The starting design is a nanobody modelled against a bacterial DUF4314 domain-containing protein. Its three CDR loops lie across a surface of strands, loops and helix, where acidic side chains mix with hydrophobic ones.

Target: MSNKTSKFRPGDIVRVLNGVRDPDFQANIGGWSGKVEEVDLIEDGSWLYTIVWDQDTLSVAGDDYESECERNNLDFERIYLEEKDLELIIISGSDNNDSFLA

Starting nanobody: QVQLAESGGGLVQPGGSLRLSCSASGGTDYIKTMGWYRQAPGKQRELVASINMFESGATNYADSVKGRFTISRDNVEKRVYLEMNNLKPEDTAVYYCNAVRRGAEYWGQGTQVTVSS

In silico complex, binder last:
């Protein structure tokens, strides 16, 4: 039985570390941010995060990213990233005065 | 892109059994779920069974098939199976393999299951 605890939880706001690229088509996604939707333990013992991009990120990504996702039959609003590529911005359940994007 | 191939459909008498198989290929890392849907003529496509392809292996079944159908996986080969027992005429449908990866759904071409005397 594993005692592992994921670094991030559903509802956390995270940012992609500099230098990280989209694993499917290598777009530069460093600095992009979003909300953790789901956390999964995969069989090699690592944590995989489903991240829903925030609106500011989708605006920056633009039509080019959306077209590339469509070309690869991927959802442009979501990505899977591993723990090593992410940093926490906002803890889930934080009160209303958290304004990291302000 | 993920590609799915089903096999194992056919004609069977009521009370009989069939085993469906689906294999995934083409970029199969991080497939989150695989499963089976079915669609009878004039009806909407409905979930039959799904299985988590990550560590949990959690399963979900439609109420209409619980106790009769069993989903299982081979996570190394990215393959899933649907063991269908005690088949009824109302199970007659095209059965589609489904996979979810990065928020997108992928579908097989479907395999016909017909339960008829």
């Amino acid at each position: 039985m594993s005692n592992k605890t994921s670094k991030f939880r559903p509802g956390d706001i995270v940012r992609v570390l500099n230098g990280v690229r989209d694993p499917d088509f290598q777009a530069n996604i460093g600095g992009w941010s979003g909300k953790v939707e789901e956390v999964d333990l995969i069989e090699d013992g690592s944590w995989l995060y489903t991240i829903v991009w925030d609106q500011d990120t989708l605006s920056v990504a633009g039509d080019d990213y959306e077209s590339e996702c469509e070309r690869n039959n991927l959802d442009f609003e979501r990505i899977y990233l591993e723990e090593k590529d992410l940093e926490l911005i906002i803890i889930s359940g934080s009160d209303n005065n958290d304004s990291f994007l302000a | 892109q993920v590609q799915l191939a089903e096999s194992g459909g056919g004609l069977v008498q009521p009370g009989g059994s069939l085993r469906l198989s689906c294999s995934a290929s083409g970029g199969t890392d991080y497939i989150k779920t695989m499963g089976w849907y079915r669609q009878a003529p004039g009806k909407q496509r409905e979930l039959v069974a799904s299985i988590n392809m990550f560590e949990s292996g959690a399963t979900n079944y439609a109420d209409s098939v619980k106790g009769r159908f069993t989903i299982s996986r081979d996570n190394v080969e990215k393959r899933v199976y649907l063991e269908m027992n005690n088949l009824k005429p109302e199970d007659t449908a095209v059965y589609y393999c489904n996979a979810v990866r990065r928020g997108a759904e992928y579908w097989g071409q479907g395999t016909q299951v017909t339960v008829s005397s």

Residues are numbered sequentially along each chain, not by an antibody scheme. The binder's Y30 (CDR1) and F54 (CDR2) cover target I42 and L48, while its K32 pairs with target E38 and D40. In CDR3, R101 and R102 reach the acidic target loop around D24, and Y106 rests on target N73.

Every structure and outcome here is a computer prediction, and no binding was measured. Each trial edits the working design, the best nanobody up to that point.

## Trial 1

What does K32→M + R102→Y do, when K32 pairs with target E38 and D40, and R102 with target D22 and D24?

It ranks far worse, and no reliable pose emerges. Losing positive charges that face acids is a plausible cause, though the edits cannot be judged separately.

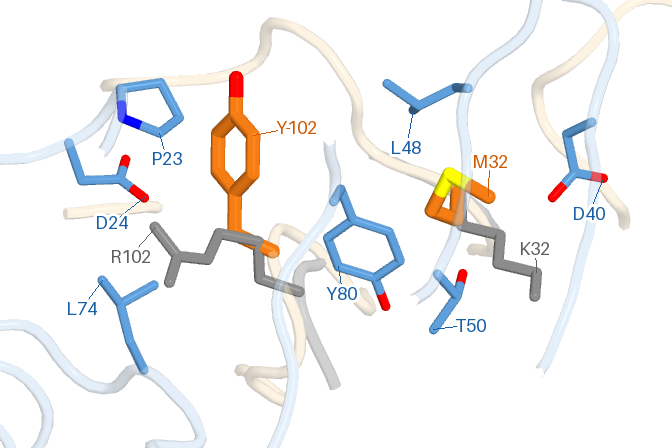
K32→M + R102→Y near target D24, D40 and Y80, with old side chains gray, new ones orange and target residues blue. In every panel, a dashed line is a polar contact in that particular model; some don't hold up in repeat predictions, and the text doesn't count them.

## Trial 2

F54 lies against target D40, I42 and L48, and R101 forms a salt bridge with target D24. How does F54→W + R101→W fare?

It is a much poorer predicted binder and cannot be placed with confidence. The added bulk, the lost charge or both may be responsible.

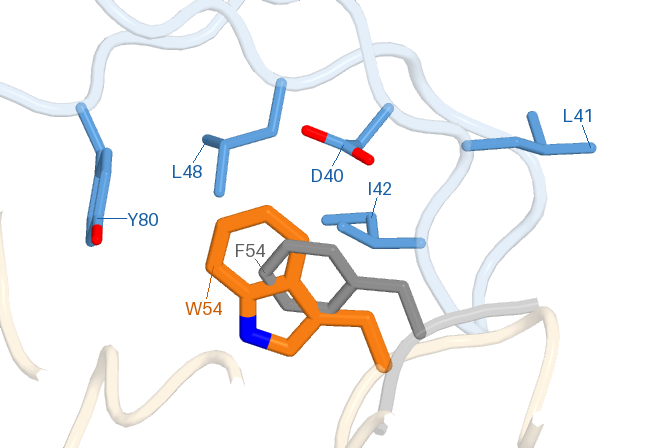
F54→W beside target D40, I42 and L48.

## Trial 3

What about R101→K, at the salt bridge to target D24?

The ranking is about the same, so R101 stays. Lysine keeps the charge and the bridge, which probably explains the tie.

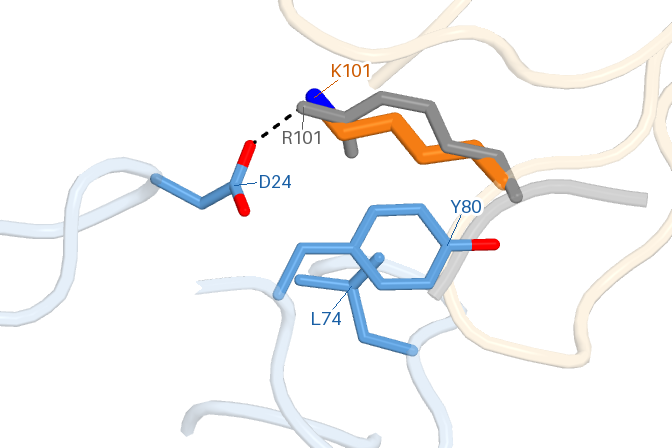
R101→K with target D24, L74 and Y80.

## Trial 4

K32 pairs with target E38 and D40, while E55 shares a backbone hydrogen bond with target L41. What follows from K32→I + E55→N?

The pair is expected to hurt greatly and yields no trustworthy pose. A backbone bond needs no particular side chain, so suspicion falls on losing K32, although that edit is not isolated.

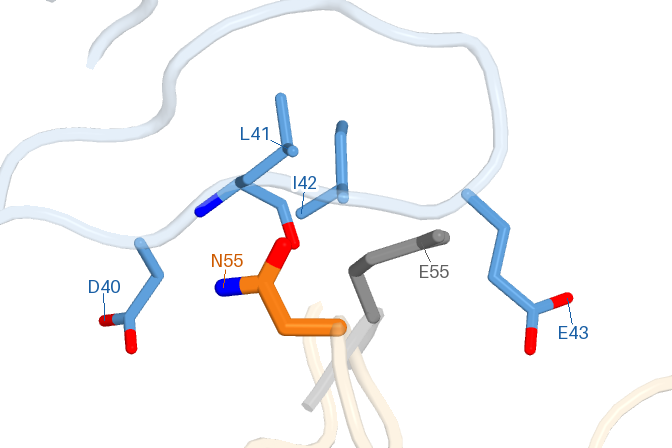
E55→N, overlaid on the earlier design's pose, near target L41, I42 and E43.

## Trial 5

Y30 touches target I42, L48 and Y80 and hydrogen-bonds to E82, and E55 lies along target L41. What comes of Y30→W + E55→K?

The variant ranks better and becomes the working design. W30 spans target P23, L48, Y80 and E82, while K55 keeps the backbone bond and also meets target I42. The broader ring may cover this largely hydrophobic patch more fully.

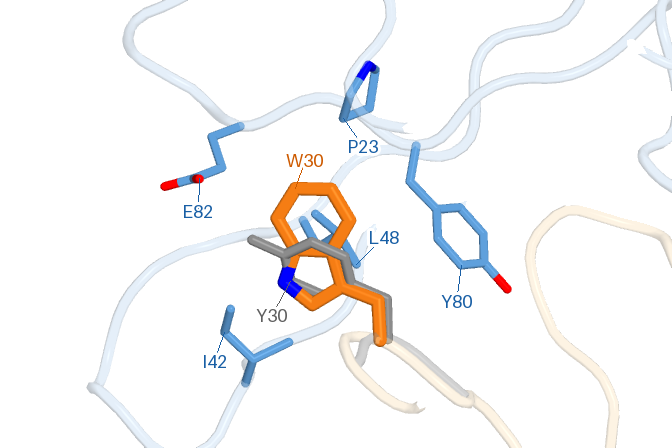
Y30→W among target P23, I42, L48, Y80 and E82.

## Trial 6

Y106 leans on target N73 and hydrogen-bonds to its backbone. What does Y106→S do?

It is expected to help and is carried forward. Serine also hydrogen-bonds to N73, and the binder's A104 now settles against target N73 and L74. Removing the ring may let CDR3 sit closer.

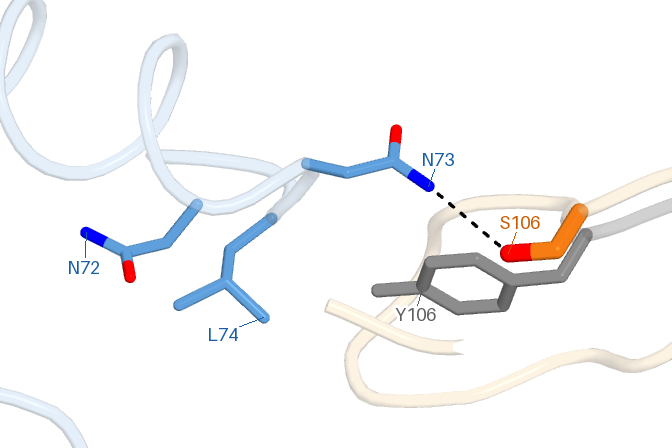
Y106→S beside target N72, N73 and L74.

## Trial 7

K55 touches target L41 and I42. What happens on reversing it with K55→E?

The ranking hardly moves, and K55 is kept. The I42 contact goes, as does the bridge from binder R73 to target E43, but the backbone bond to L41 survives. This suggests that W30 supplies most of the gain in trial 5.

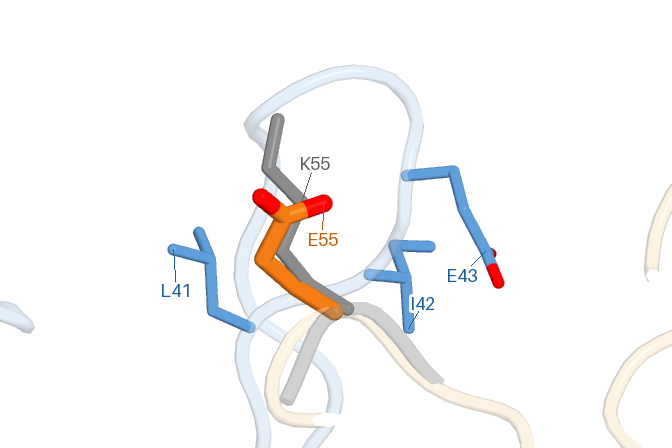
K55→E with target L41, I42 and E43.

## Trial 8

R101 pairs with target D24, and the backbone of E105 hydrogen-bonds to target N73. How does R101→K + E105→P compare?

It is about level by the score and is not adopted. Both interactions persist, and K101 also touches target L74. Position 105 acts through its backbone, which may be why proline is tolerated.

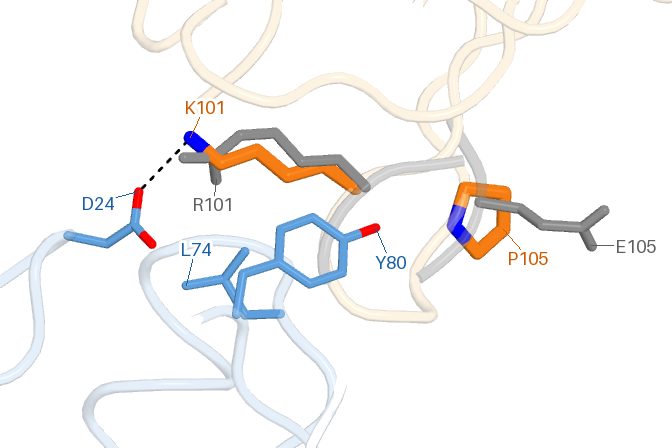
R101→K + E105→P near target D24, L74 and Y80.

## Trial 9

R102 bridges to target D22 and D24, hydrogen-bonds to Y65 and D75, and lies against L74, I79 and Y80. E105 bonds to target N73. What does R102→K + E105→Q bring?

It is far inferior by the score. K102 retains only D24 and Y80, and Q105 merely grazes N73. Charge alone seems insufficient at 102, where arginine's flat guanidinium group can engage several partners at once, though Q105 may share the blame.

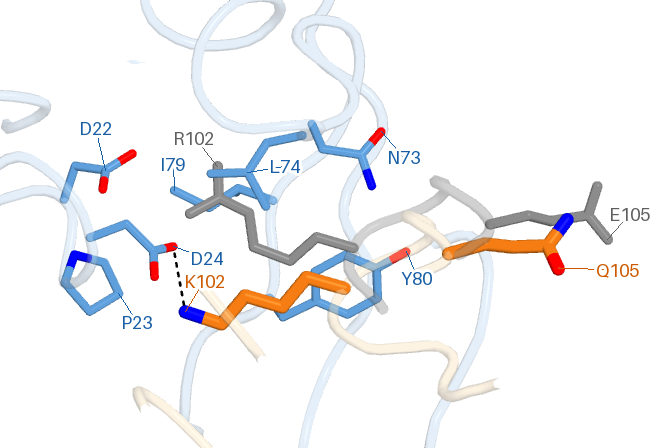
R102→K + E105→Q with target D22, D24, N73 and Y80.

## Trial 10

W30 covers target P23, L48, Y80 and E82, and K55 meets target L41 and I42. What if both revert, with W30→Y + K55→E?

The result ranks worse. Y30 regains its hydrogen bond to E82 but misses P23, while the contacts at 55 hold. Since K55→E alone makes little difference, tryptophan's wider reach is the likely advantage.

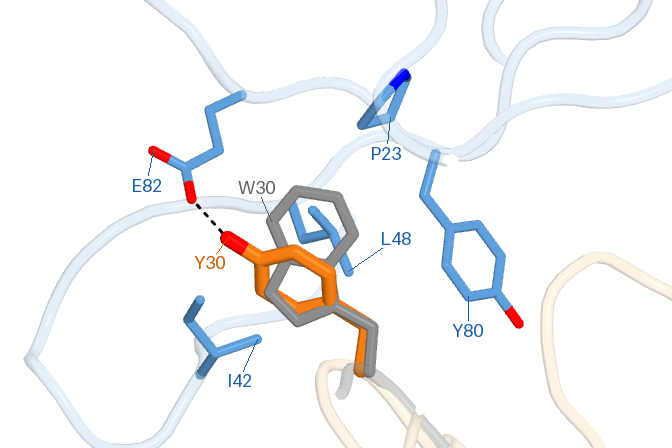
W30→Y among target P23, L48, Y80 and E82.

## Trial 11

D29 has no lasting contact with the target, and R101 pairs with target D24. Where does D29→L + R101→K lead?

It gives a better predicted binder, the new working design. L29 only brushes target P23, and K101 keeps the bridge while touching target L74. R101→K is neutral in earlier trials, which points to position 29. Its contacts explain little, but removing a negative charge near an acidic loop may matter.

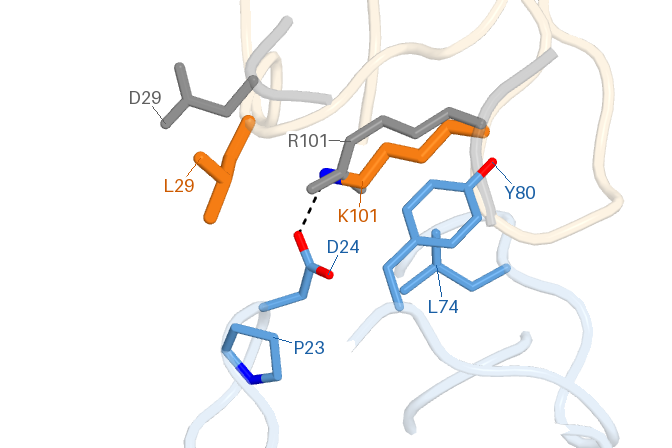
D29→L + R101→K near target P23, D24 and L74.

## Trial 12

W30 covers the target patch around L48 and Y80, and K101 meets target D24 and L74. What is the effect of W30→I + K101→E?

It ranks far worse, with no dependable pose. Glutamate probably repels D24, and isoleucine offers less surface than tryptophan, but their shares are unknown.

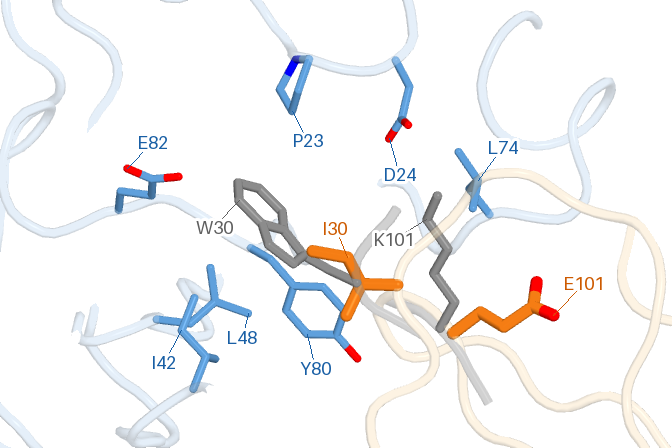
W30→I + K101→E with target D24, L48, L74 and Y80.

## Trial 13

How does F54→I fare, where the ring touches target D40, I42 and L48?

It is expected to hurt. Isoleucine keeps D40 and I42 but loses L48, and new contacts from binder K32 to target T50 and Y80 do not compensate. The site appears to need the ring's reach as well as its hydrophobicity.

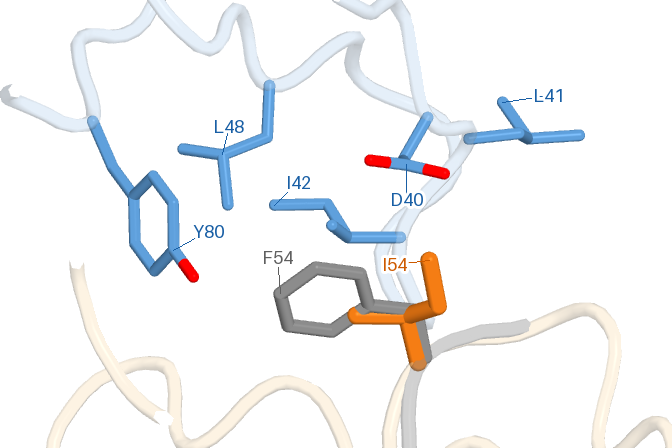
F54→I beside target D40, I42 and L48.

## Trial 14

L29 grazes target P23, and K32 pairs with target E38 and D40. What about L29→Y + K32→R?

This is a poorer predicted binder. Y29 still only grazes P23, while R32 keeps both bridges and presses against target E38 and Y80. The contacts do not explain the drop.

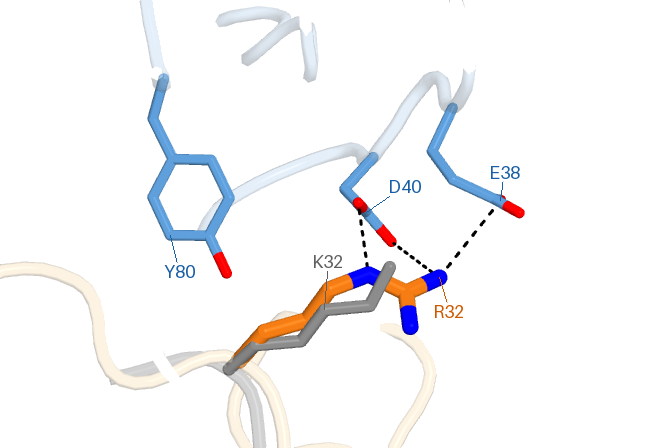
K32→R with target E38, D40 and Y80.

## Trial 15

S56 just skims target L41. What does S56→N do?

It ranks about equally, so S56 remains. Asparagine makes no consistent contact, suggesting that this edge position contributes little.

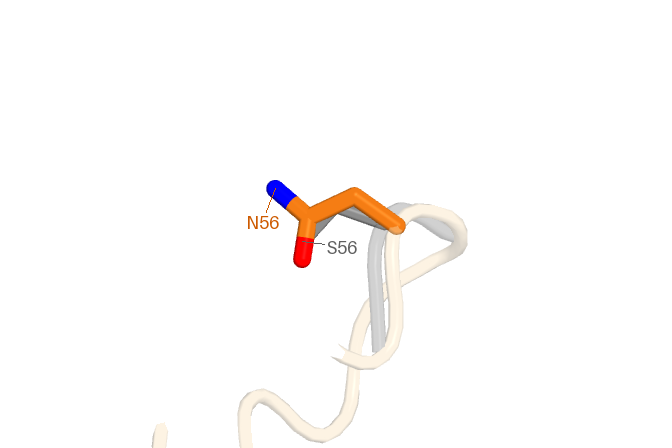
Close-up of S56→N, with no target residue near enough to draw.

## Trial 16

L29 brushes target P23, while K101 pairs with target D24 and touches L74. How does L29→E + K101→Y turn out?

It is expected to hurt badly. E29 finds no stable partner, and Y101 lies against target D24, L74 and Y80, with a hydrogen bond replacing the salt bridge. Both edits make the binder more negative near an acidic loop, which probably outweighs the extra packing.

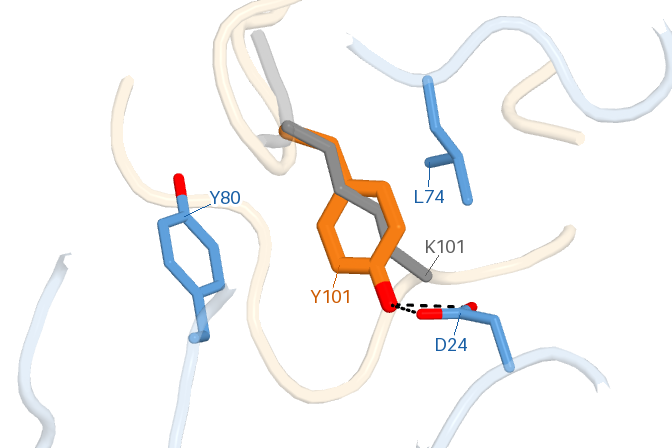
K101→Y near target D24, L74 and Y80.

## Trial 17

V100 makes only glancing contact with target Y80. What comes of V100→L?

The ranking is essentially unchanged, and V100 stays. Leucine's contact with Y80 is just as faint, so its extra carbon apparently adds little.

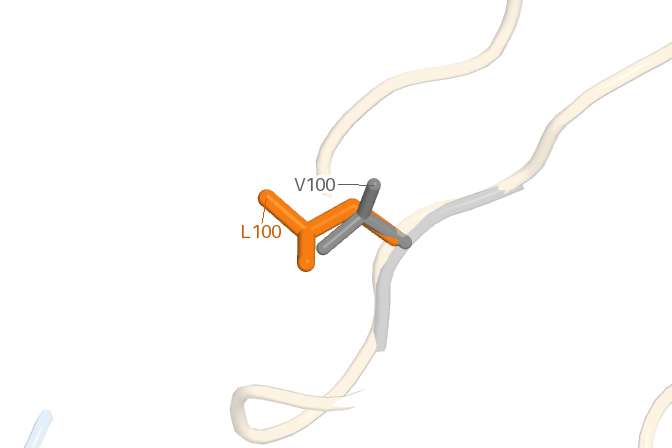
Close-up of V100→L, with no target residue near enough to draw.

## Trial 18

W30 and F54 both cover target I42 and L48, with W30 extending to P23, Y80 and E82. What does W30→K + F54→N do?

It is far inferior by the score. K30 touches L48 and forms a salt bridge with E82, and N54 hydrogen-bonds to target D40. These polar links seem a poor trade for the hydrophobic surface the rings bury.

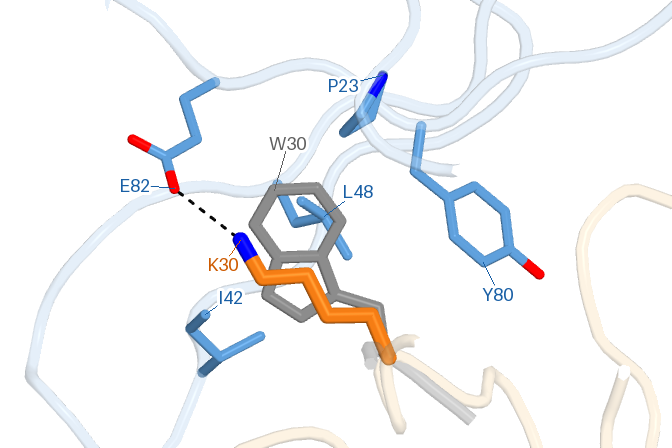
W30→K among target P23, I42, L48, Y80 and E82.

## Trial 19

L29 skims target P23, and F54 rests on target D40, I42 and L48. How does L29→V + F54→S compare?

It ranks worse. V29 lightly touches target P23 and D24, and S54 keeps only D40. The binder's W30 gains D40 but loses target P23 and E82. Together with trial 13, this suggests the missing ring is the main cost.

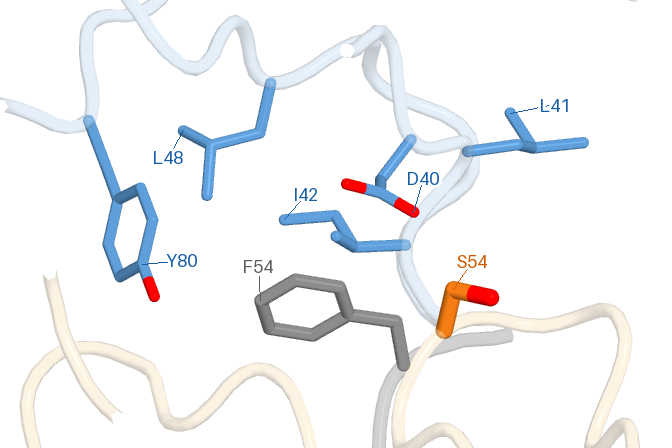
F54→S beside target D40, I42 and L48.

## What does this target want from a binder?

The best design is that of trial 11. It carries D29→L + Y30→W + E55→K + R101→K + Y106→S, ranks far better than the start and has a confidently predicted interface.

Final nanobody: QVQLAESGGGLVQPGGSLRLSCSASGGTLWIKTMGWYRQAPGKQRELVASINMFKSGATNYADSVKGRFTISRDNVEKRVYLEMNNLKPEDTAVYYCNAVKRGAESWGQGTQVTVSS

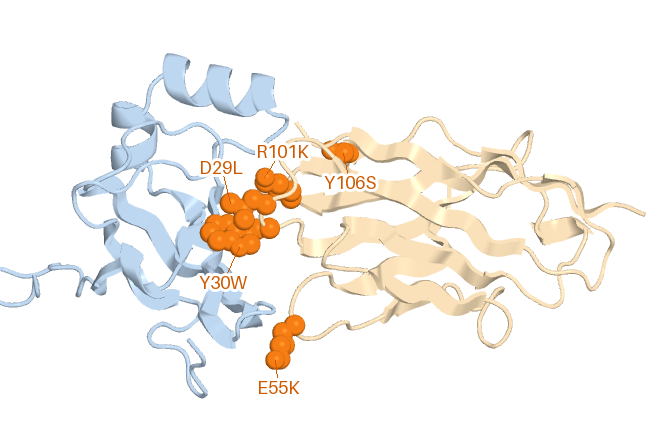
The final complex, with the target pale blue, the binder pale orange and side chains that differ from the start as orange spheres.

The predictions favor aromatic cover over target I42, L48 and Y80, with tryptophan at binder position 30 and phenylalanine at 54. Around that patch they favor positive side chains facing acids: lysine at 32 for target E38 and D40, lysine or arginine at 101 for target D24, and arginine at 102 for the network around target D22, D24 and Y65. The evidence for 32 and 102 comes only from paired edits.

At the binder's margins, they prefer a small serine to tyrosine at 106, and probably leucine to an acid at 29. Positions 55, 56 and 100 tolerate the single edits tried. The changes they disfavor are shrinking the rings at 30 and 54, removing positive charge at 32, 101 or 102, and bringing negative charge toward the target's acidic loop.